Editing a helical minibinder against CheY

The site on CheY from Cyanophyceae posed a problem of mixed chemistry: exposed aromatic rings lay directly beside acidic and basic side chains on a mostly helical surface. A binder had to shield the rings from water without burying the neighbouring charges unpaired. All structures and all changes in binding described here came from computation, not from experiment.

Target sequence: MANILVVDDSSLYLELARQALVDHGHQVELANNGQEALQSVANKKPDLILLDIVMPEMNGYDVLRSLKKSAENATIPVILCSTKGEDFDKYWGLKQGANAYLTKPYEPTELLLLVQEQLTAARNS

Starting binder, 63 residues: SSPEELAEMAENLREFIEFLRESFVSFMREVREKGREGPSPEELREFIAKMRRAMAKFIAMQQ

Predicted starting complex, target first:
């Protein structure tokens, strides 16, 4: 069980991710934009962040960059999520410090497997 | 640009060049797995188009 922050400007994907993660025994916080996401992290440090890339004003790369500037938050595993699924998008997201990349549309089982992998990797660090 | 910004730009460029190299190696591996020694013209055009899109994204992210 972990505390997971889900960041997405789509209410469909927020609810999809929330339902899958809660059904698997996780606690979930939601944010529908980048500023709200950073506020949520400041209020309560999550064990993992599922972070959509394409959002108005403050996109997922902006959030990721802000997280990595803080020593306290830089170690939080981040799974980037987006309809952008070309090899470059995945490569670049990981190079910028994300721990994994999930392409929309995804099956709930894909999300759950990546989350477990990243939580396990973070605990072994 | 500060020295730190120039160092970041150089590292990003190095990583992008590595992405291009790895993409080409993977492309040629897929062609060989189909039993051919080289790509078709259509396959090559599609690969180049994909790399051009990646370059455009990379350049945009450096702004």
């Amino acid at each position: 069980m972990a505390n997971i922050l889900v960041v997405d400007d789509s209410s469909l994907y927020l609810e999809l991710a929330r339902q899958a993660l809660v059904d698997h025994g996780h606690q979930v916080e939601l944010a529908n934009n980048g500023q709200e996401a950073l506020q949520s992290v400041a209020n309560k440090k999550p064990d993992l962040i599922l972070l959509d890339i394409v959002m108005p004003e403050m996109n997922g790369y902006d959030v990721l960059r802000s997280l990595k500037k803080s020593a306290e938050n830089a170690t939080i595993p981040v799974i980037l999520c987006s309809t952008k699924g070309e090899d470059f998008d995945k490569y670049w997201g990981l190079k910028q410090g994300a721990n994994a990349y999930l392409t929309k549309p995804y099956e709930p089982t894909e999300l759950l497997l990546l989350v477990q992998e990243q939580l396990t990797a973070a605990r072994n660090s | 640009s500060s020295p730190e910004e120039l160092a970041e730009m150089a590292e990003n460029l190095r990583e992008f060049i590595e992405f291009l190299r790895e993409s080409f190696v993977s492309f040629m591996r897929e062609v060989r797995e189909k039993g051919r020694e080289g790509p078709s013209p259509e396959e090559l055009r599609e690969f180049i188009a994909k790399m051009r899109r990646a370059m455009a994204k990379f350049i945009a992210m450096q702004q």

The starting binder met the target with two helices. From helix 1, Asn12, Glu15, Phe16 and Phe19 faced target Asp87, Phe88, Tyr91, Trp92 and Lys95. From helix 2, Ala54, Phe58 and Met61 gathered around target Phe88, while binder Arg53 and Lys57 met the acidic patch formed by target Glu86 and Asp89.

1. The first design carried p.Phe19Ile in helix 1, where the binder's phenylalanine had rested against target Asp87, Phe88 and Tyr91. It was predicted to bind more weakly than the starting design, which was kept. No reliable bound arrangement emerged, so the new contacts were unknown. A short, branched side chain probably could not span the surface that the flat ring had covered.

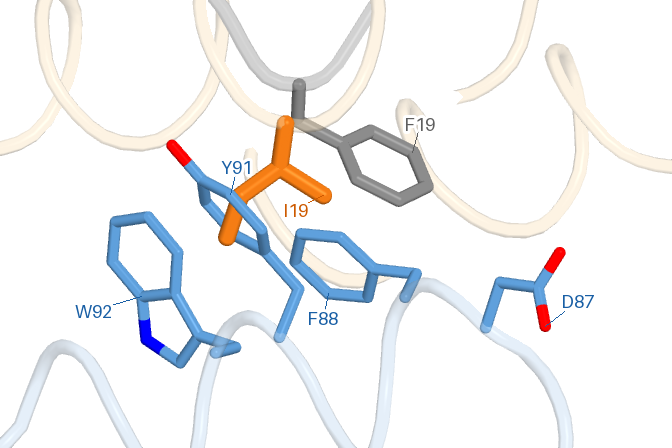
The p.Phe19Ile variant laid onto the earlier design's pose, with the old side chain gray, the new one orange, and target Asp87, Phe88, Tyr91 and Trp92 blue. Throughout, dashed lines are the polar contacts of just the one model drawn; some don't hold up in repeat predictions, and the text doesn't count them.

2. In helix 2, p.Met61Leu replaced a methionine that touched target Tyr61, Phe88 and Trp92. The edit was predicted to boost binding, making this the best design so far. Leucine stayed against target Phe88 and Trp92, though it missed Tyr61 in this model. With fewer rotatable bonds than methionine, it may have given up less freedom on settling against the rings.

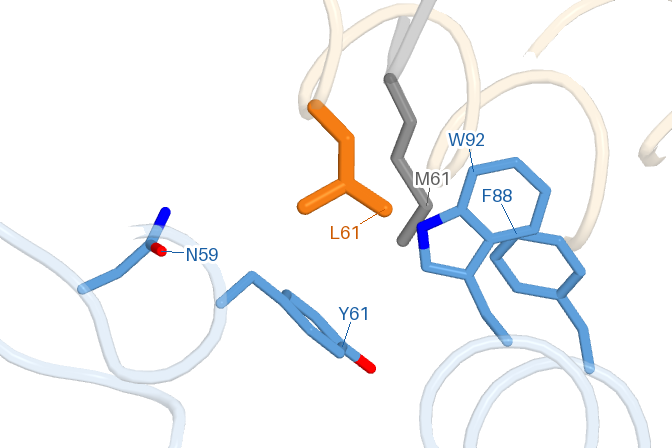
The p.Met61Leu edit beside target Asn59, Tyr61, Phe88 and Trp92.

3. The edit p.Leu61Pro changed the newly placed leucine, which lay on target Phe88 and Trp92. This design underperformed the best design so far in silico, and leucine stayed. The binder could not be placed with confidence. Proline lacks a backbone amide hydrogen and may have distorted the end of helix 2, while also offering the rings less nonpolar surface.

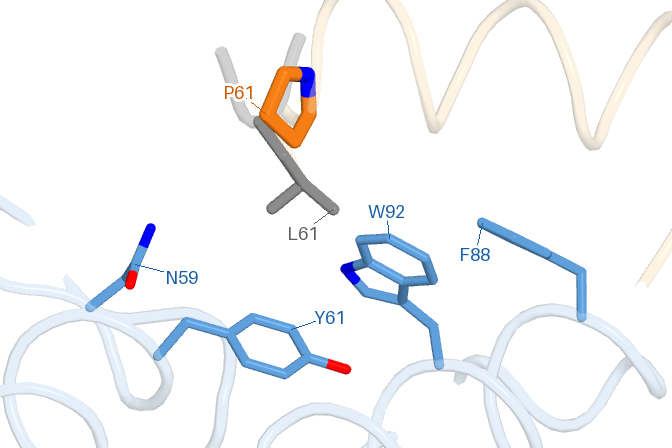
The p.Leu61Pro edit with target Asn59, Tyr61, Phe88 and Trp92.

4. Binder Asn12, in helix 1, leaned on target Trp92, and p.Asn12Tyr put an aromatic ring in its place. Binding was predicted to diminish, and the edit was dropped. Tyrosine still touched target Trp92 but found no new partner. The contacts did not explain the loss, although the larger side chain may have fitted this edge of the site less well.

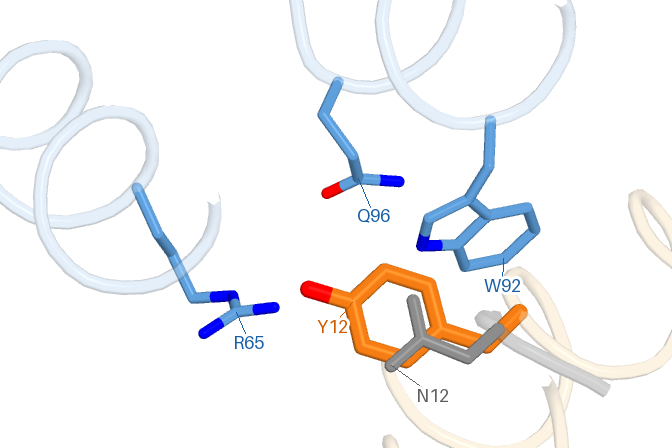
The p.Asn12Tyr edit near target Arg65, Trp92 and Gln96.

5. With p.Ala54Ile, a larger side chain replaced the helix 2 methyl group that met target Phe88. The design was predicted to bind more weakly, so alanine remained. Modelling gave no dependable complex. Isoleucine branches at its beta carbon, and bulk so close to the backbone may have crowded the target's ring or strained the helix.

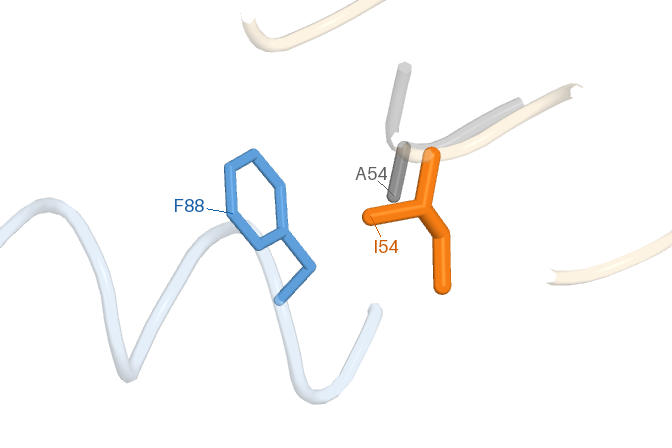
The p.Ala54Ile edit next to target Phe88.

6. Binder Lys57 in helix 2 formed salt bridges with target Glu86 and Asp89 and lay against Phe88 and Asp89; p.Lys57Met gave it an uncharged chain of similar length. Predicted binding diminished sharply, and lysine was retained. No trustworthy pose was found. Methionine could mimic lysine's nonpolar stem but not its charged tip, which suggested that pairing with the acidic patch mattered greatly.

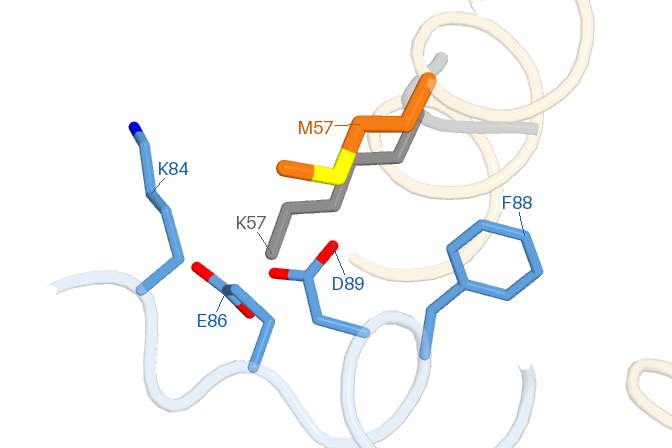
The p.Lys57Met edit among target Lys84, Glu86, Phe88 and Asp89.

7. The edit p.Phe19Asn exchanged the binder ring lying over target Asp87, Phe88 and Tyr91 for a small amide. The design underperformed by a wide margin in silico and was set aside. Its position on the target was uncertain. Asparagine was probably both too short and too polar to cover the aromatic surface.

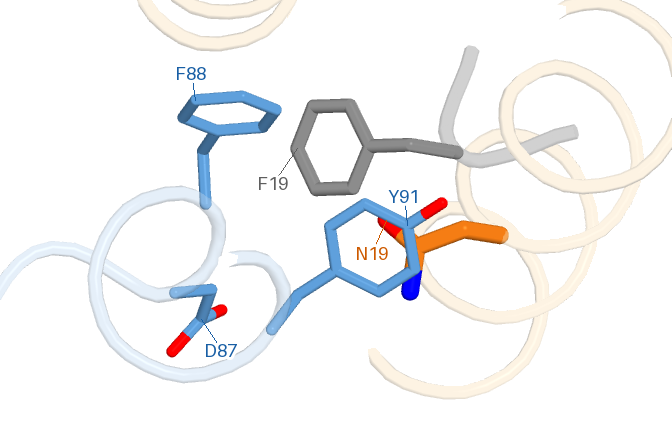
The p.Phe19Asn edit with target Asp87, Phe88 and Tyr91.

8. In helix 2, p.Arg53Asn replaced an arginine that made a salt bridge with target Glu86, a loop residue. The edit was predicted to diminish binding and was not kept. Asparagine formed a hydrogen bond to the same glutamate, and a salt bridge between binder Lys50 and target Asp87 disappeared. A neutral hydrogen bond seemed a poor substitute for positive charge beside so many carboxylates.

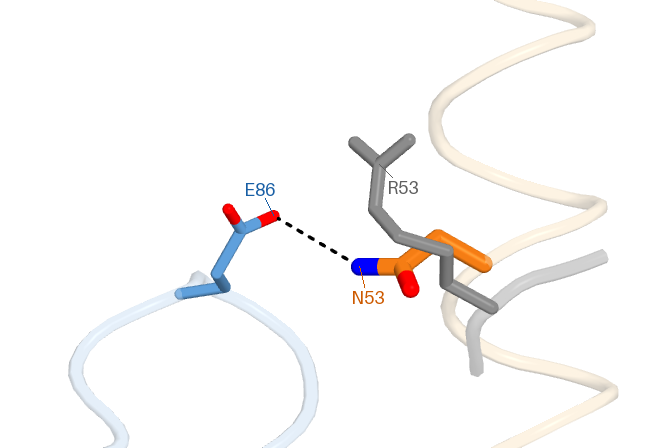
The p.Arg53Asn edit opposite target Glu86.

9. The edit p.Phe19Ile came up again, now in the binder carrying Leu61, where the phenylalanine still contacted target Asp87, Phe88 and Tyr91. This design was predicted to bind much more weakly than the best design so far, which stood. Once more, no convincing complex formed. The result agreed in direction with design 1 and suggested that hydrophobicity alone could not replace the ring's shape and reach.

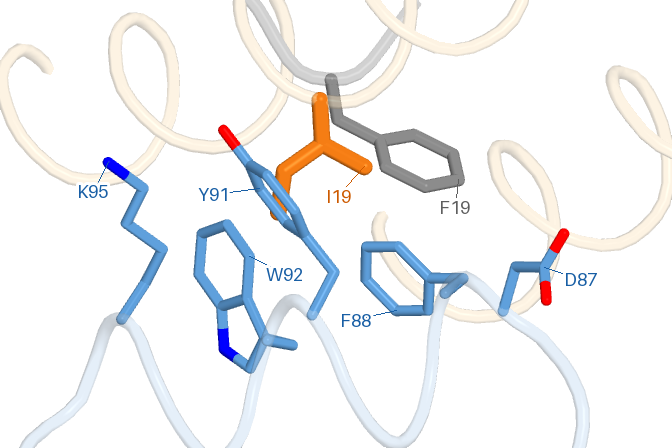
The p.Phe19Ile variant overlaid on the earlier design's pose, with target Asp87, Phe88, Tyr91, Trp92 and Lys95.

10. The edit p.Asn12Ile placed a branched hydrocarbon where the binder's asparagine touched target Trp92. It underperformed in silico, and asparagine stayed. The pose was too uncertain to assign contacts. Since tyrosine had also lost ground here, a small polar residue appeared to suit this position better than a larger, more hydrophobic one.

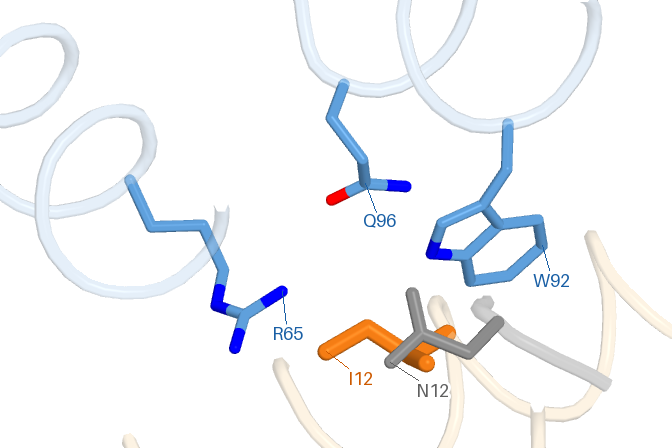
The p.Asn12Ile edit near target Arg65, Trp92 and Gln96.

11. In helix 1, p.Glu15Ile replaced a glutamate that had formed a salt bridge with target Lys95 at the start but only grazed target Tyr91, Trp92 and Lys95 in the best design so far. The new design was predicted to bind much more tightly, and Ile15 was carried forward with Leu61. Isoleucine settled against target Trp92 and Lys95. The indole ring and the lysine's hydrocarbon stem probably offered a nonpolar ledge, which suited isoleucine better than a loosely engaged carboxylate that preferred water.

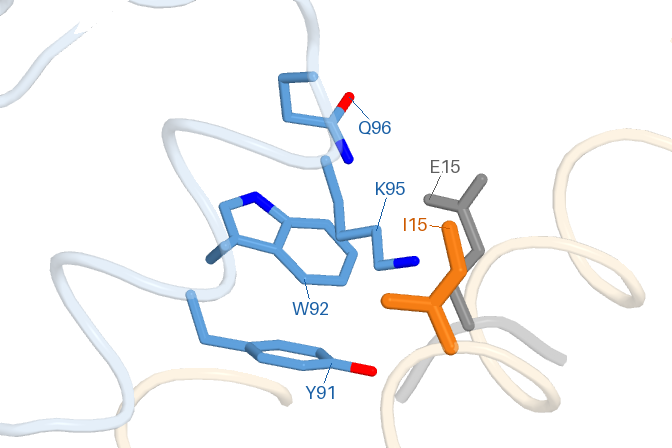
The p.Glu15Ile edit with target Tyr91, Trp92, Lys95 and Gln96.

12. The edit p.Ser26Ala changed a helix 1 serine that had no lasting contact with the target. The design outperformed in silico and became the best design so far, carrying Ile15, Ala26 and Leu61. Alanine made no persistent contact either, so the interface offered no explanation. Its stronger preference for a helix may have steadied the binder's fold.

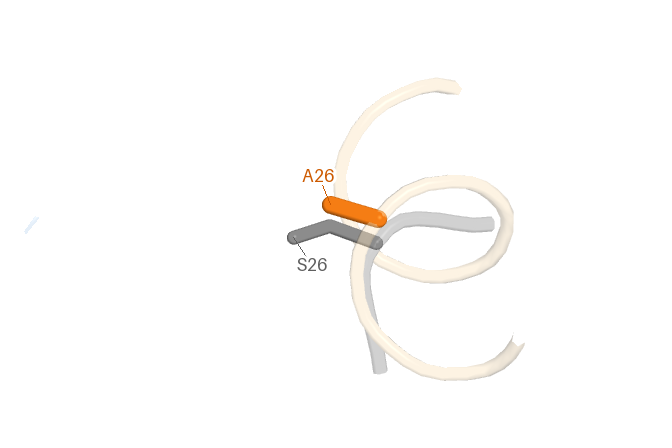
The p.Ser26Ala edit, with no target residue near enough to be drawn.

13. Binder Arg53, still paired with target Glu86, was changed by p.Arg53Pro. Weaker binding was predicted, and arginine was kept. Proline did not engage the target consistently; binder Lys57 also lost its salt bridge to target Glu86, and binder Lys50 no longer nestled against target Asp87. As with asparagine, the missing charge was a likely cause, and proline may also have bent helix 2.

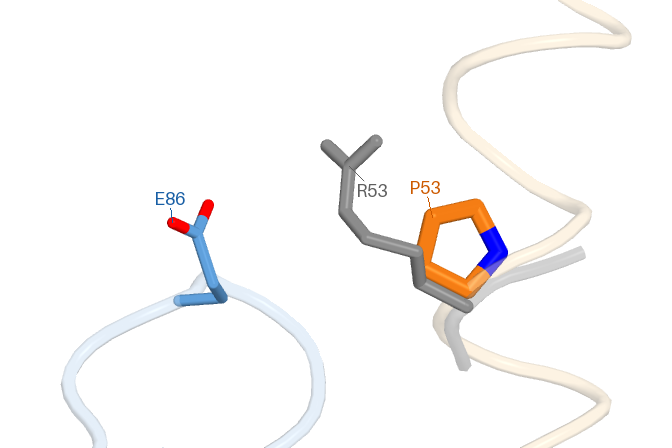
The p.Arg53Pro edit opposite target Glu86.

14. The edit p.Ile59Leu swapped isomers at a helix 2 position that made no regular contact with the target. The design underperformed in silico and was discarded. Leucine likewise stayed off the interface, while binder Ile15 lost its packing against target Tyr91. A shift in how the binder's helices fitted together could have caused this, but the link was indirect.

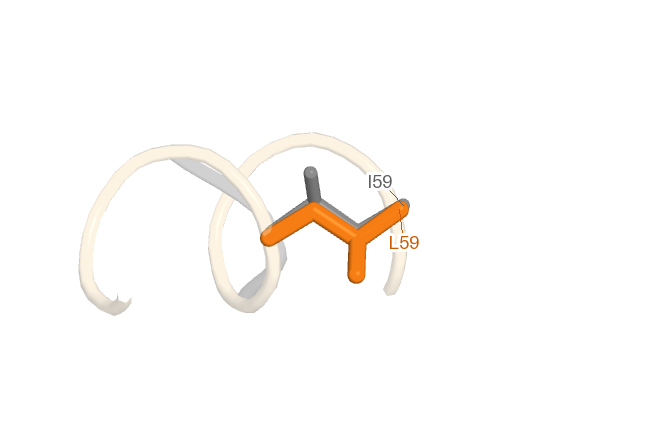
The p.Ile59Leu edit, with no target residue within drawing distance.

15. With p.Ala54Leu, leucine took the place of the binder alanine touching target Phe88. Predicted binding was essentially unchanged, and the best design so far kept alanine. Leucine also met target Phe88. Binder Asn12 gained a hydrogen bond to target Gln96, but binder Lys50 lost its packing and salt bridge with target Asp87, and binder Lys57 its packing against target Asp89. Gains and losses may have cancelled. Leucine branches farther from the backbone than isoleucine, so design 5 had probably suffered from shape more than size.

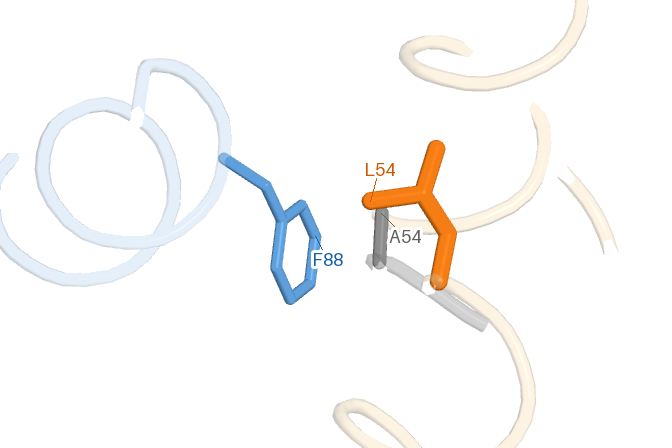
The p.Ala54Leu edit next to target Phe88.

16. The edit p.Phe19Gly removed the binder side chain that covered target Asp87, Phe88 and Tyr91. It was predicted to diminish binding greatly and was not adopted. Glycine made only a backbone hydrogen bond to target Tyr91. Loss of the ring's packing was the likely cause, as with isoleucine and asparagine, and glycine may also have loosened helix 1.

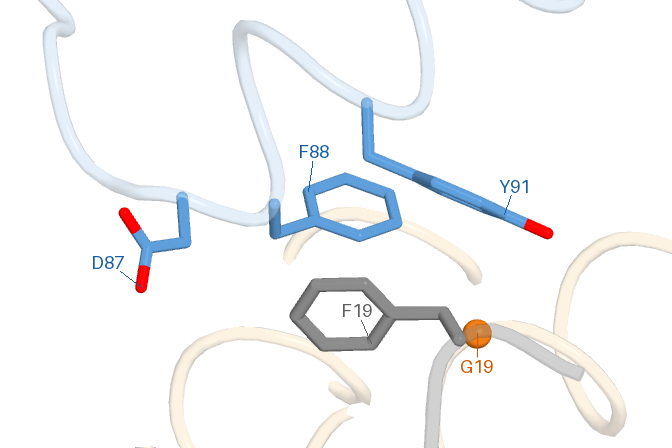
The p.Phe19Gly edit with target Asp87, Phe88 and Tyr91.

17. Binder Leu61, which by now touched target Tyr61 as well as Phe88 and Trp92, was replaced through p.Leu61Trp. The design was predicted to bind far more weakly, and leucine remained. Tryptophan reached the same target residues, so the contacts alone did not account for the drop. Its large, rigid ring may have fitted awkwardly in a space that accommodated methionine and favored leucine.

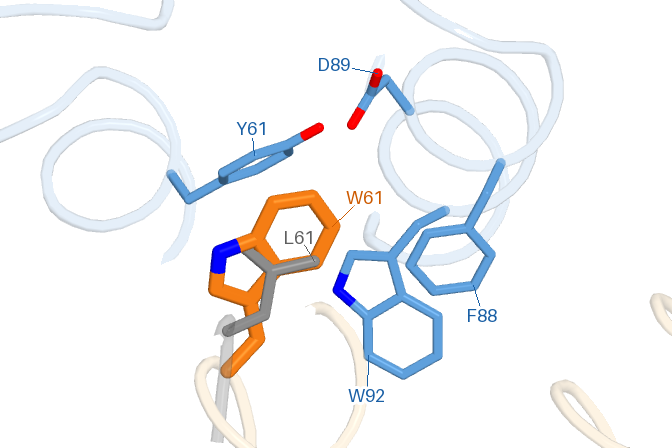
The p.Leu61Trp edit among target Tyr61, Phe88, Asp89 and Trp92.

18. In helix 2, p.Phe58Leu replaced a ring that bridged target Phe88 and Trp92. This design underperformed in silico, and phenylalanine stayed. Leucine touched only target Trp92, and binder Leu61 slipped away from target Tyr61 and Phe88. Binder Glu18 gained a salt bridge with target Lys95, and binder Glu22 came against target Tyr91. Those peripheral gains apparently did not repay the looser packing at the aromatic centre.

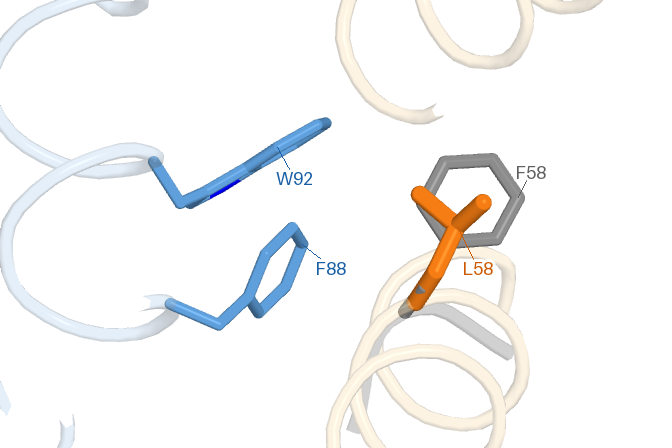
The p.Phe58Leu edit beside target Phe88 and Trp92.

The best design overall was design 12, which combined p.Glu15Ile, p.Ser26Ala and p.Met61Leu. It was predicted to bind much more tightly than the starting binder, and its interface was modelled with confidence.

Final binder sequence: SSPEELAEMAENLRIFIEFLRESFVAFMREVREKGREGPSPEELREFIAKMRRAMAKFIALQQ

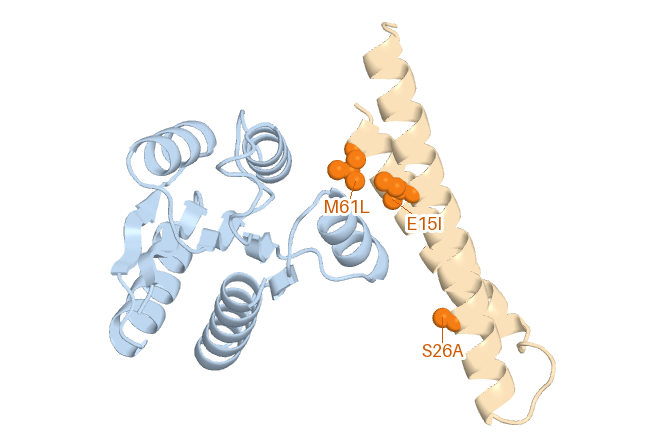
The whole final complex, with the target pale blue, the binder pale orange, and the side chains from p.Glu15Ile, p.Ser26Ala and p.Met61Leu as orange spheres.

The predictions favored a binder that covered the target's aromatic patch with closely fitted nonpolar side chains. Phenylalanine was preferred at binder position 19, over target Asp87, Phe88 and Tyr91, and at position 58, across target Phe88 and Trp92. Medium aliphatic residues suited the flanks: binder Ile15 against target Tyr91, Trp92 and Lys95, and binder Leu61 against target Tyr61, Phe88 and Trp92. Binder Phe16 also lay on target Phe88 but was never varied. Binder position 54 accepted alanine or leucine, and position 12 did best with asparagine.

Beside that patch, the predictions favored long, positively charged side chains on helix 2: binder Lys57 for target Glu86 and Asp89, and binder Arg53 for target Glu86. Binder Lys50, which was not edited, paired with target Asp87. Away from the interface, they favored binder Ala26 and Ile59. They weighed against removing the charge at binder position 53 or 57, giving up the ring at 19 or 58, adding hydrophobic bulk at 12, and placing isoleucine at 54, tryptophan at 61, or proline at 53 or 61.